# Tuning a minibinder against DinB, one side chain at a time

A tyrosine sits on a loop of the damage-inducible protein DinB from Bacillaceae, part of a surface that also offers a cluster of histidines and a patch of nonpolar side chains. Here we follow an 88-residue helical minibinder as it is mutated against that surface. None of these binders has been made or assayed, so every structure and every effect on binding is a prediction.

Target sequence: MSKIEEIHEGWLRHRLVLQELLETIDNNHINFKPWEGAYSMGSLAVHIATSTDMFVKSVKNGVFTPPAANQFETMEDVRDIVQRLTEVTKEELGSLSHSQLLEKIEINRFYVPGSLWISNAADHEIHHKGQLFTYARMVGVEKVPFFIKQPSKKQ

Starting binder: QTLLEEHEEQMRRLLAKAERLLARGERRGRFDPGDDDDEMAEAEEVLLEMQKVRIFVDLDTGEPDVVEVAREVDDAIARMRRVLAASR

The tyrosine is the target's Y39. The binder meets it with a loop carrying D58, L59 and D60, whose aspartates also hydrogen-bond to target histidines. The binder's second helix lays L48, Q51, K52, I55 and F56 across the nonpolar patch, which includes the target's F55, F64, I107 and F110. Its first and third helices make additional contacts.

Mutations always refer to the binder. Each mutant is built from, and compared with, the working design, meaning the best one so far.

## 1. I55V

I55V is predicted to be helpful. On the second helix, isoleucine rests against the target's M54, F55 and F64. Valine keeps these neighbors and adds I107, while the binder's L3 comes to lie against target F110. Valine is branched like isoleucine but one carbon smaller, which may let the helix settle more comfortably. This mutant becomes the working design.

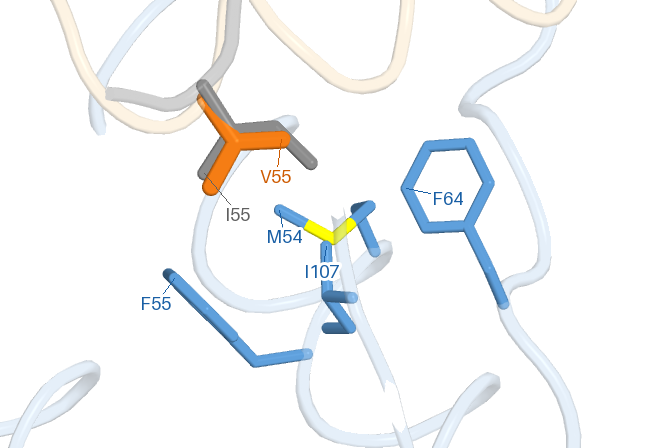
I55V with the old side chain in gray, the new one in orange, and target residues M54, F55, F64 and I107 in blue. Here and below, any dashes link polar atoms that lie close in one sampled model; a bond that most other predictions lack is treated as absent in the text.

## 2. L59F and D60G

The L59F and D60G mutant is a poorer predicted binder. In the loop, phenylalanine leans on target Y39 as leucine did. Glycine, however, gives up the aspartate's hydrogen bonds to target H127 and Q131 and only grazes W35. Losing those polar links is a plausible cost, though the two mutations cannot be judged separately.

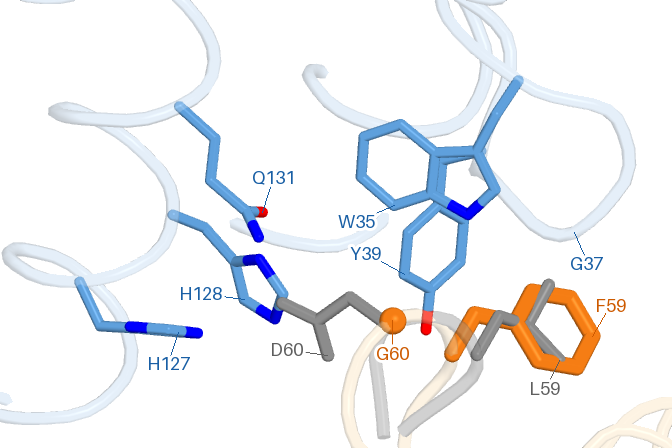
L59F and D60G with target residues W35, G37, Y39, H127, H128 and Q131.

## 3. F56M

F56M is predicted to be tolerated, with essentially no change. The phenylalanine on the second helix touches the target's I107, N108, F110 and W117, and methionine retains only N108 and F110. Neighboring V55 loses target F55 and I107 but gains P67, and the backbone of L59 hydrogen-bonds to target Y39. A flexible nonpolar chain apparently can stand in for the ring. With nothing gained, F56 stays.

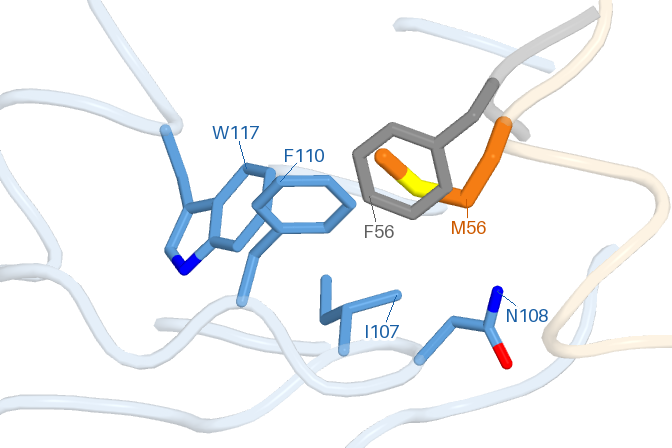
F56M with target residues I107, N108, F110 and W117.

## 4. V53H

V53H is predicted to bind more weakly. This second-helix valine only brushes target N108, whereas histidine presses against it and forms a hydrogen bond. Meanwhile, the binder's Q10 and K52 lose their own contacts with N108, and H7 leaves target F110. The new bond may simply displace existing interactions, and extra contacts at D58 do not make up the difference.

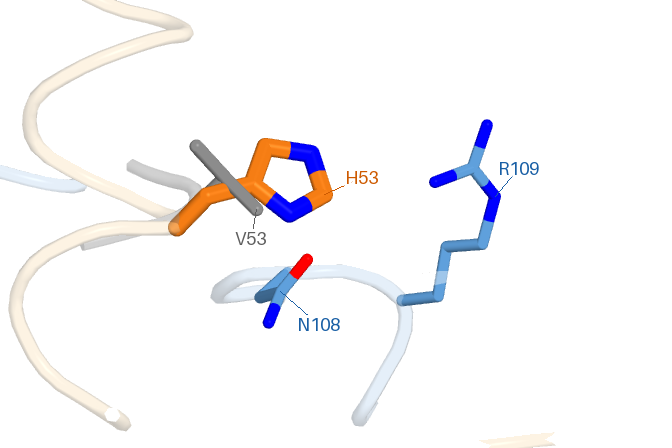
V53H with target residues N108 and R109.

## 5. L59V

L59V is predicted to be harmful. Valine still reaches target Y39, and the adjacent D60 now touches it too, but D60 loses its hydrogen bond to target H127. V55 also parts from target I107. The shorter side chain may change how the loop sits, with the cost falling on its neighbors.

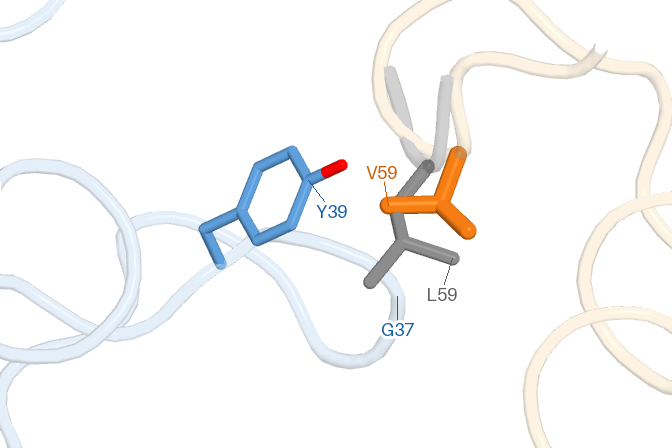
L59V with target residues G37 and Y39.

## 6. R71F

R71F is predicted to be severely damaging. On the third helix, arginine lies against target G37, close to the like charge of K33. Phenylalanine removes that apparent repulsion and keeps the G37 contact, so the local changes do not explain the result. Farther away, H7 and V55 lose touch with target F110 and I107, respectively.

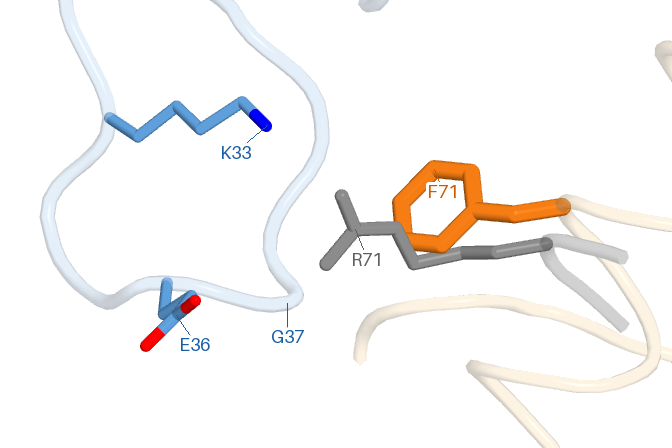
R71F with target residues K33, E36 and G37.

## 7. F56Y and D58P

Together, F56Y and D58P give a far poorer predicted binder. Before the change, F56 sits among the target's I107, N108, F110 and W117, and D58 hydrogen-bonds to Y39, H47, H124 and H128. The mutant cannot be placed reliably on the target, so its contacts are unknown. Proline removes the carboxylate and constrains the loop, while tyrosine brings a hydroxyl into a largely nonpolar spot. Either could be responsible.

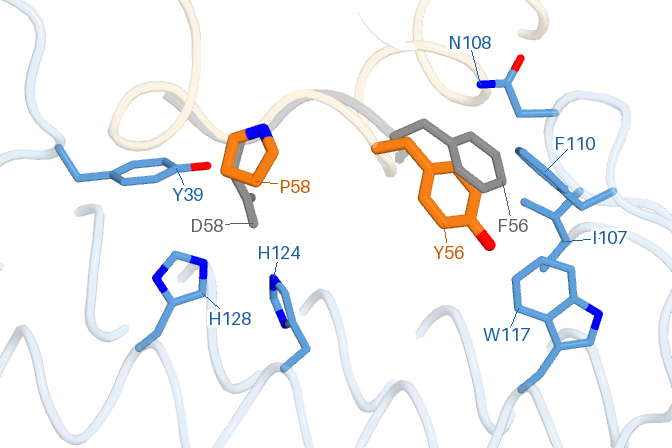
F56Y and D58P with target residues Y39, I107, N108, F110, W117, H124 and H128.

## 8. L59K

L59K is predicted to bind more weakly. Lysine maintains the contact with target Y39, and both D60 and Q10 find new hydrogen bonds. However, D58 loses its bonds to the target's Y39, H124 and H128. One possibility is that a positive charge beside this aspartate disturbs its arrangement. As with valine, touching Y39 is not enough.

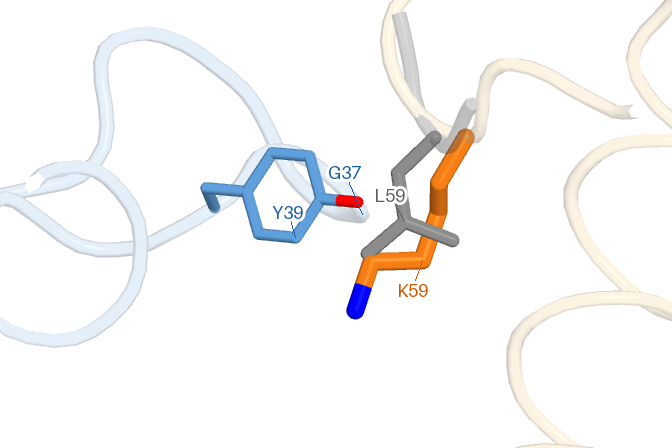
L59K with target residues G37 and Y39.

## 9. F56M and L59Y

Combining F56M with L59Y is predicted to be harmful. Methionine again lacks the contacts with target I107 and W117, while tyrosine takes over leucine's place against Y39. V55 loses target F55 and I107, and R71 leaves G37. Since F56M alone was neutral, the likely culprit is the bulky tyrosine, either by itself or in this pairing.

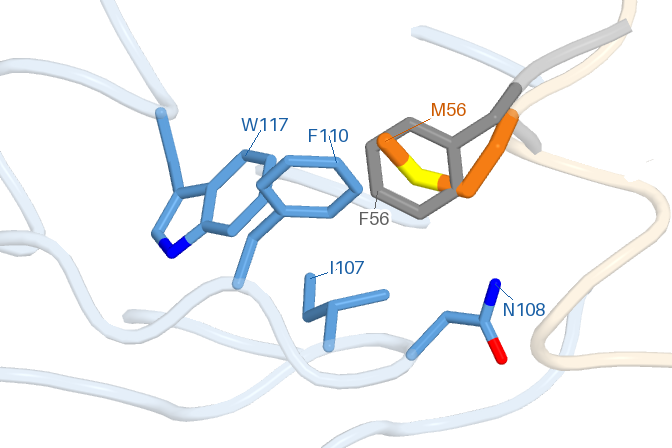
F56M with target residues I107, N108, F110 and W117.

## 10. Q51K and R71K

The mutant carrying Q51K and R71K is predicted to bind much more weakly. On the second helix, lysine touches target F64 and P66 just as glutamine did. At position 71, lysine likewise stays against G37 and near K33. The H7 and V55 contacts lost with R71F disappear here too. These modest changes explain little, and neither mutation can be singled out.

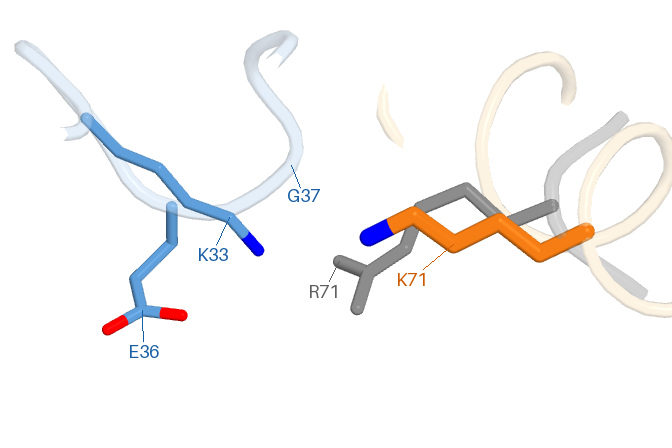
R71K with target residues K33, E36 and G37.

## 11. L3G

L3G is predicted to be harmless, leaving the design about level. Leucine on the first helix touches target F110, while glycine makes no lasting contact, and V55 slips away from target I107. Both lost contacts appeared with I55V, yet they seem dispensable, so they probably do not account for its benefit. The working design keeps L3.

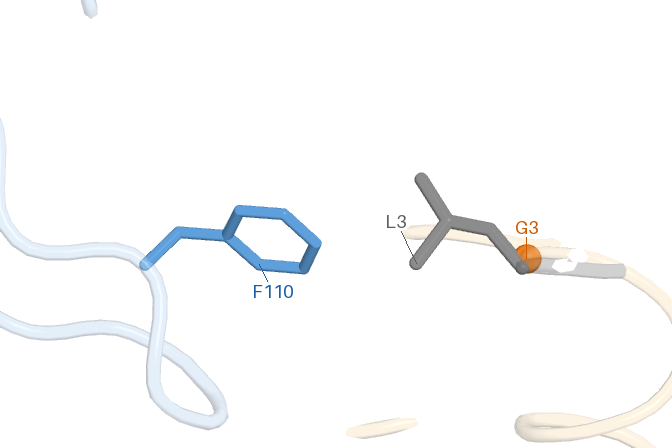
L3G with target residue F110.

## 12. R71D

R71D is a much poorer predicted binder. A negative charge might seem a good match for target K33, but the short aspartate forms no stable contact with the target and gives up G37. H7 and V55 again lose target F110 and I107. Arginine's length and guanidinium group may help position the binder, as its hydrogen bonds to the backbone of target G37 and A38 in the starting model suggest, but that remains an inference.

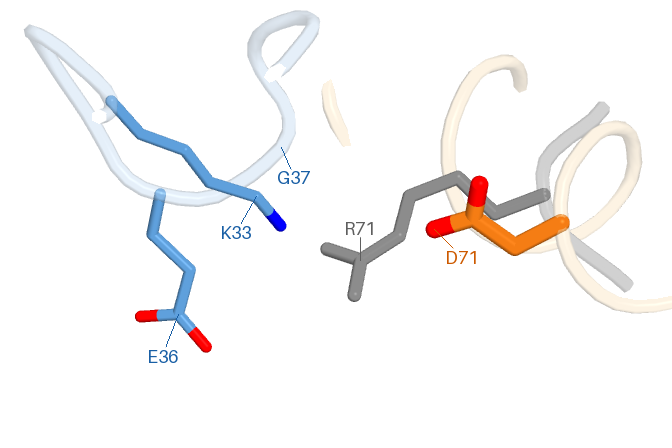
R71D with target residues K33, E36 and G37.

## 13. H7L and K52A

H7L with K52A is predicted to be advantageous. On the first helix, histidine's contact with target F110 gives way to a leucine that only skims N108. On the second, alanine touches target F64 and N108 as lysine did. Alanine favors helices and avoids holding a charge beside an aromatic ring, which could help, but the credit belongs to the pair. Both mutations enter the working design.

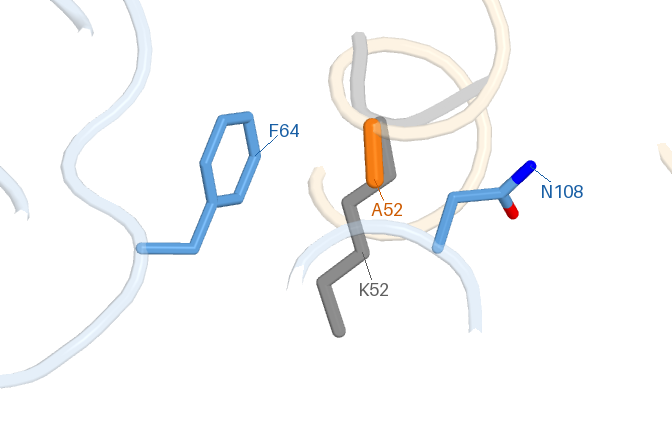
K52A with target residues F64 and N108.

## 14. D60Q

D60Q is predicted to be damaging. Aspartate hydrogen-bonds to target H127 and Q131, but the longer, neutral glutamine finds no consistent partner. Nearby D58 also loses its bonds to the target's H47, H124 and H128. In this setting, the mutation seems to loosen the loop's whole polar network, and it is not kept.

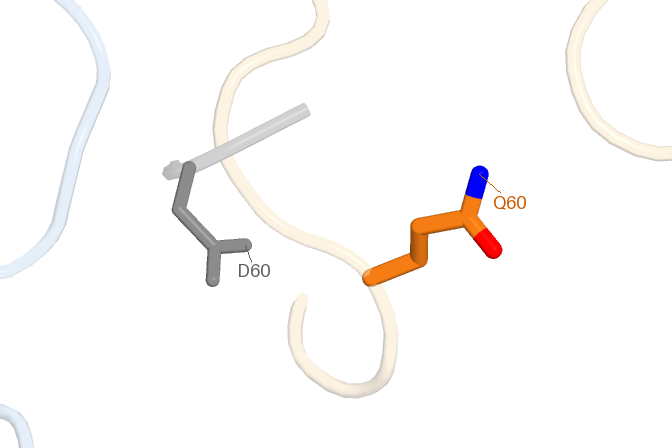
D60Q with the old binder overlaid on the new pose and no target residue near enough to be drawn.

## 15. L59I and D60Q

The L59I and D60Q mutant is predicted to bind more tightly. Isoleucine stays against target Y39, although the backbone hydrogen bond that L59 made to it is gone. Glutamine now nestles against the target's W35, Y39 and Q131, hydrogen-bonding to Q131, Y135 and the backbone of Y39. Target H127 passes from position 60 to D58, which releases Y39, H47 and H124.

The same glutamine was unfavorable beside leucine, so its effect depends on its neighbor. Isoleucine may shape the loop so that glutamine can reach these partners, but L59I was not tried alone. Both mutations are carried forward.

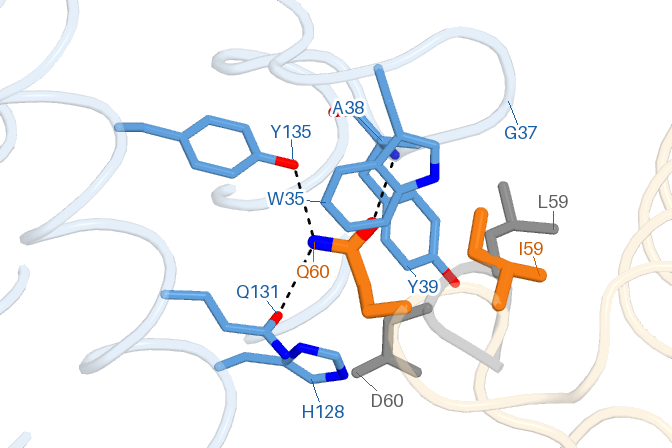
L59I and D60Q with target residues W35, G37, A38, Y39, H128, Q131 and Y135.

## 16. A52D

A52D is predicted to be very harmful. Alanine fits against target F64 and N108, and with aspartate the model yields no dependable binding arrangement. Lysine was accommodated here, so size alone is an unlikely cause. Lysine can offer a long hydrocarbon stem and point its charge away, whereas aspartate would hold its charge close to the ring. It is also a weaker helix former.

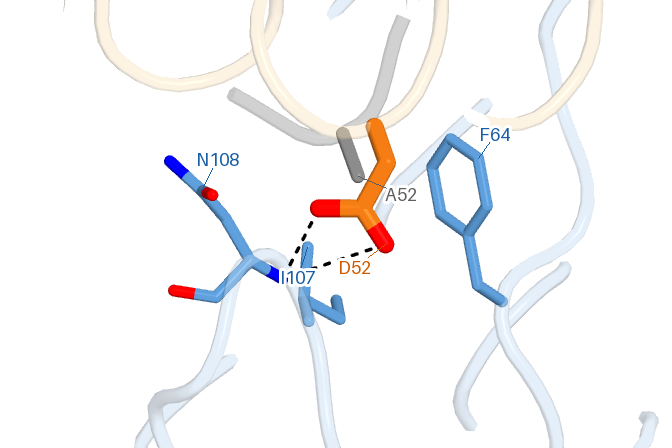
A52D with target residues F64, I107 and N108.

## 17. F56D and R71F

F56D with R71F is predicted to bind far more weakly. Aspartate hydrogen-bonds to target N108 and forms a salt bridge with R109, but abandons I107, F110 and W117. F71 touches target G37 and removes the like charge near K33. The binder shifts, separating I59 from target Y39 and D58 from H127. R71F was already very unfavorable in an earlier design, so the share due to F56D is unknown, but the new salt bridge does not rescue the pair.

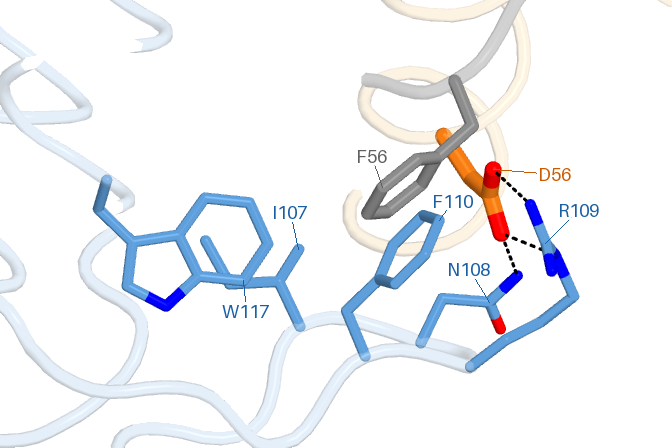
F56D with target residues I107, N108, R109, F110 and W117.

## The resulting design

The best design is mutant 15, which carries H7L, K52A, I55V, L59I and D60Q. It is a far better predicted binder than the starting sequence, and its interface is modelled with confidence.

Final binder: QTLLEELEEQMRRLLAKAERLLARGERRGRFDPGDDDDEMAEAEEVLLEMQAVRVFVDIQTGEPDVVEVAREVDDAIARMRRVLAASR

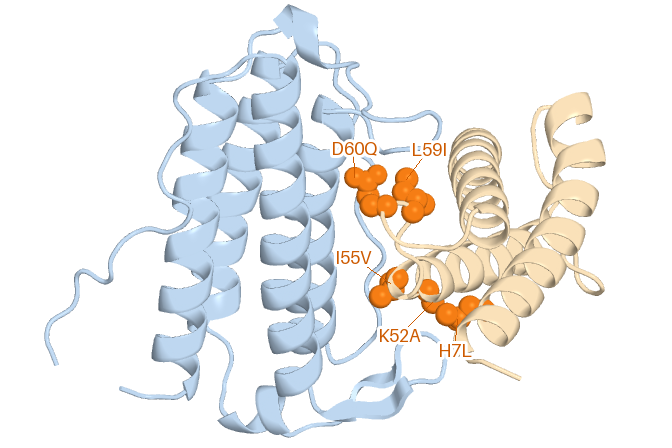
The final complex, with the target in pale blue, the binder in pale orange and side chains that differ from the start as orange spheres.

## What this target wants

Along the binder's second helix, the predictions favor mostly nonpolar side chains of the right size. Valine at 55 suits the target's M54, F55, F64 and I107, and phenylalanine or methionine at 56 suits the area around F110. Alanine at 52, introduced together with leucine at 7, sits well beside target F64. Avoid aspartate at 52 and histidine at 53. L48, Q10 and R81 also contact the target but were never varied, while the side chain at 3 appears optional.

In the binder's loop, the predictions favor I59 and Q60 as a pair, with isoleucine against target Y39 and glutamine bonding to Q131, Y135 and the Y39 backbone. D58 keeps a link to the histidine cluster. Avoid introducing Q60 beside L59. Valine and lysine at 59 fared worse than leucine, as did both mutants with an aromatic ring there.

On the third helix, the predictions favor keeping R71. Despite its closeness to target K33, every mutant that replaced it is predicted to bind far more weakly.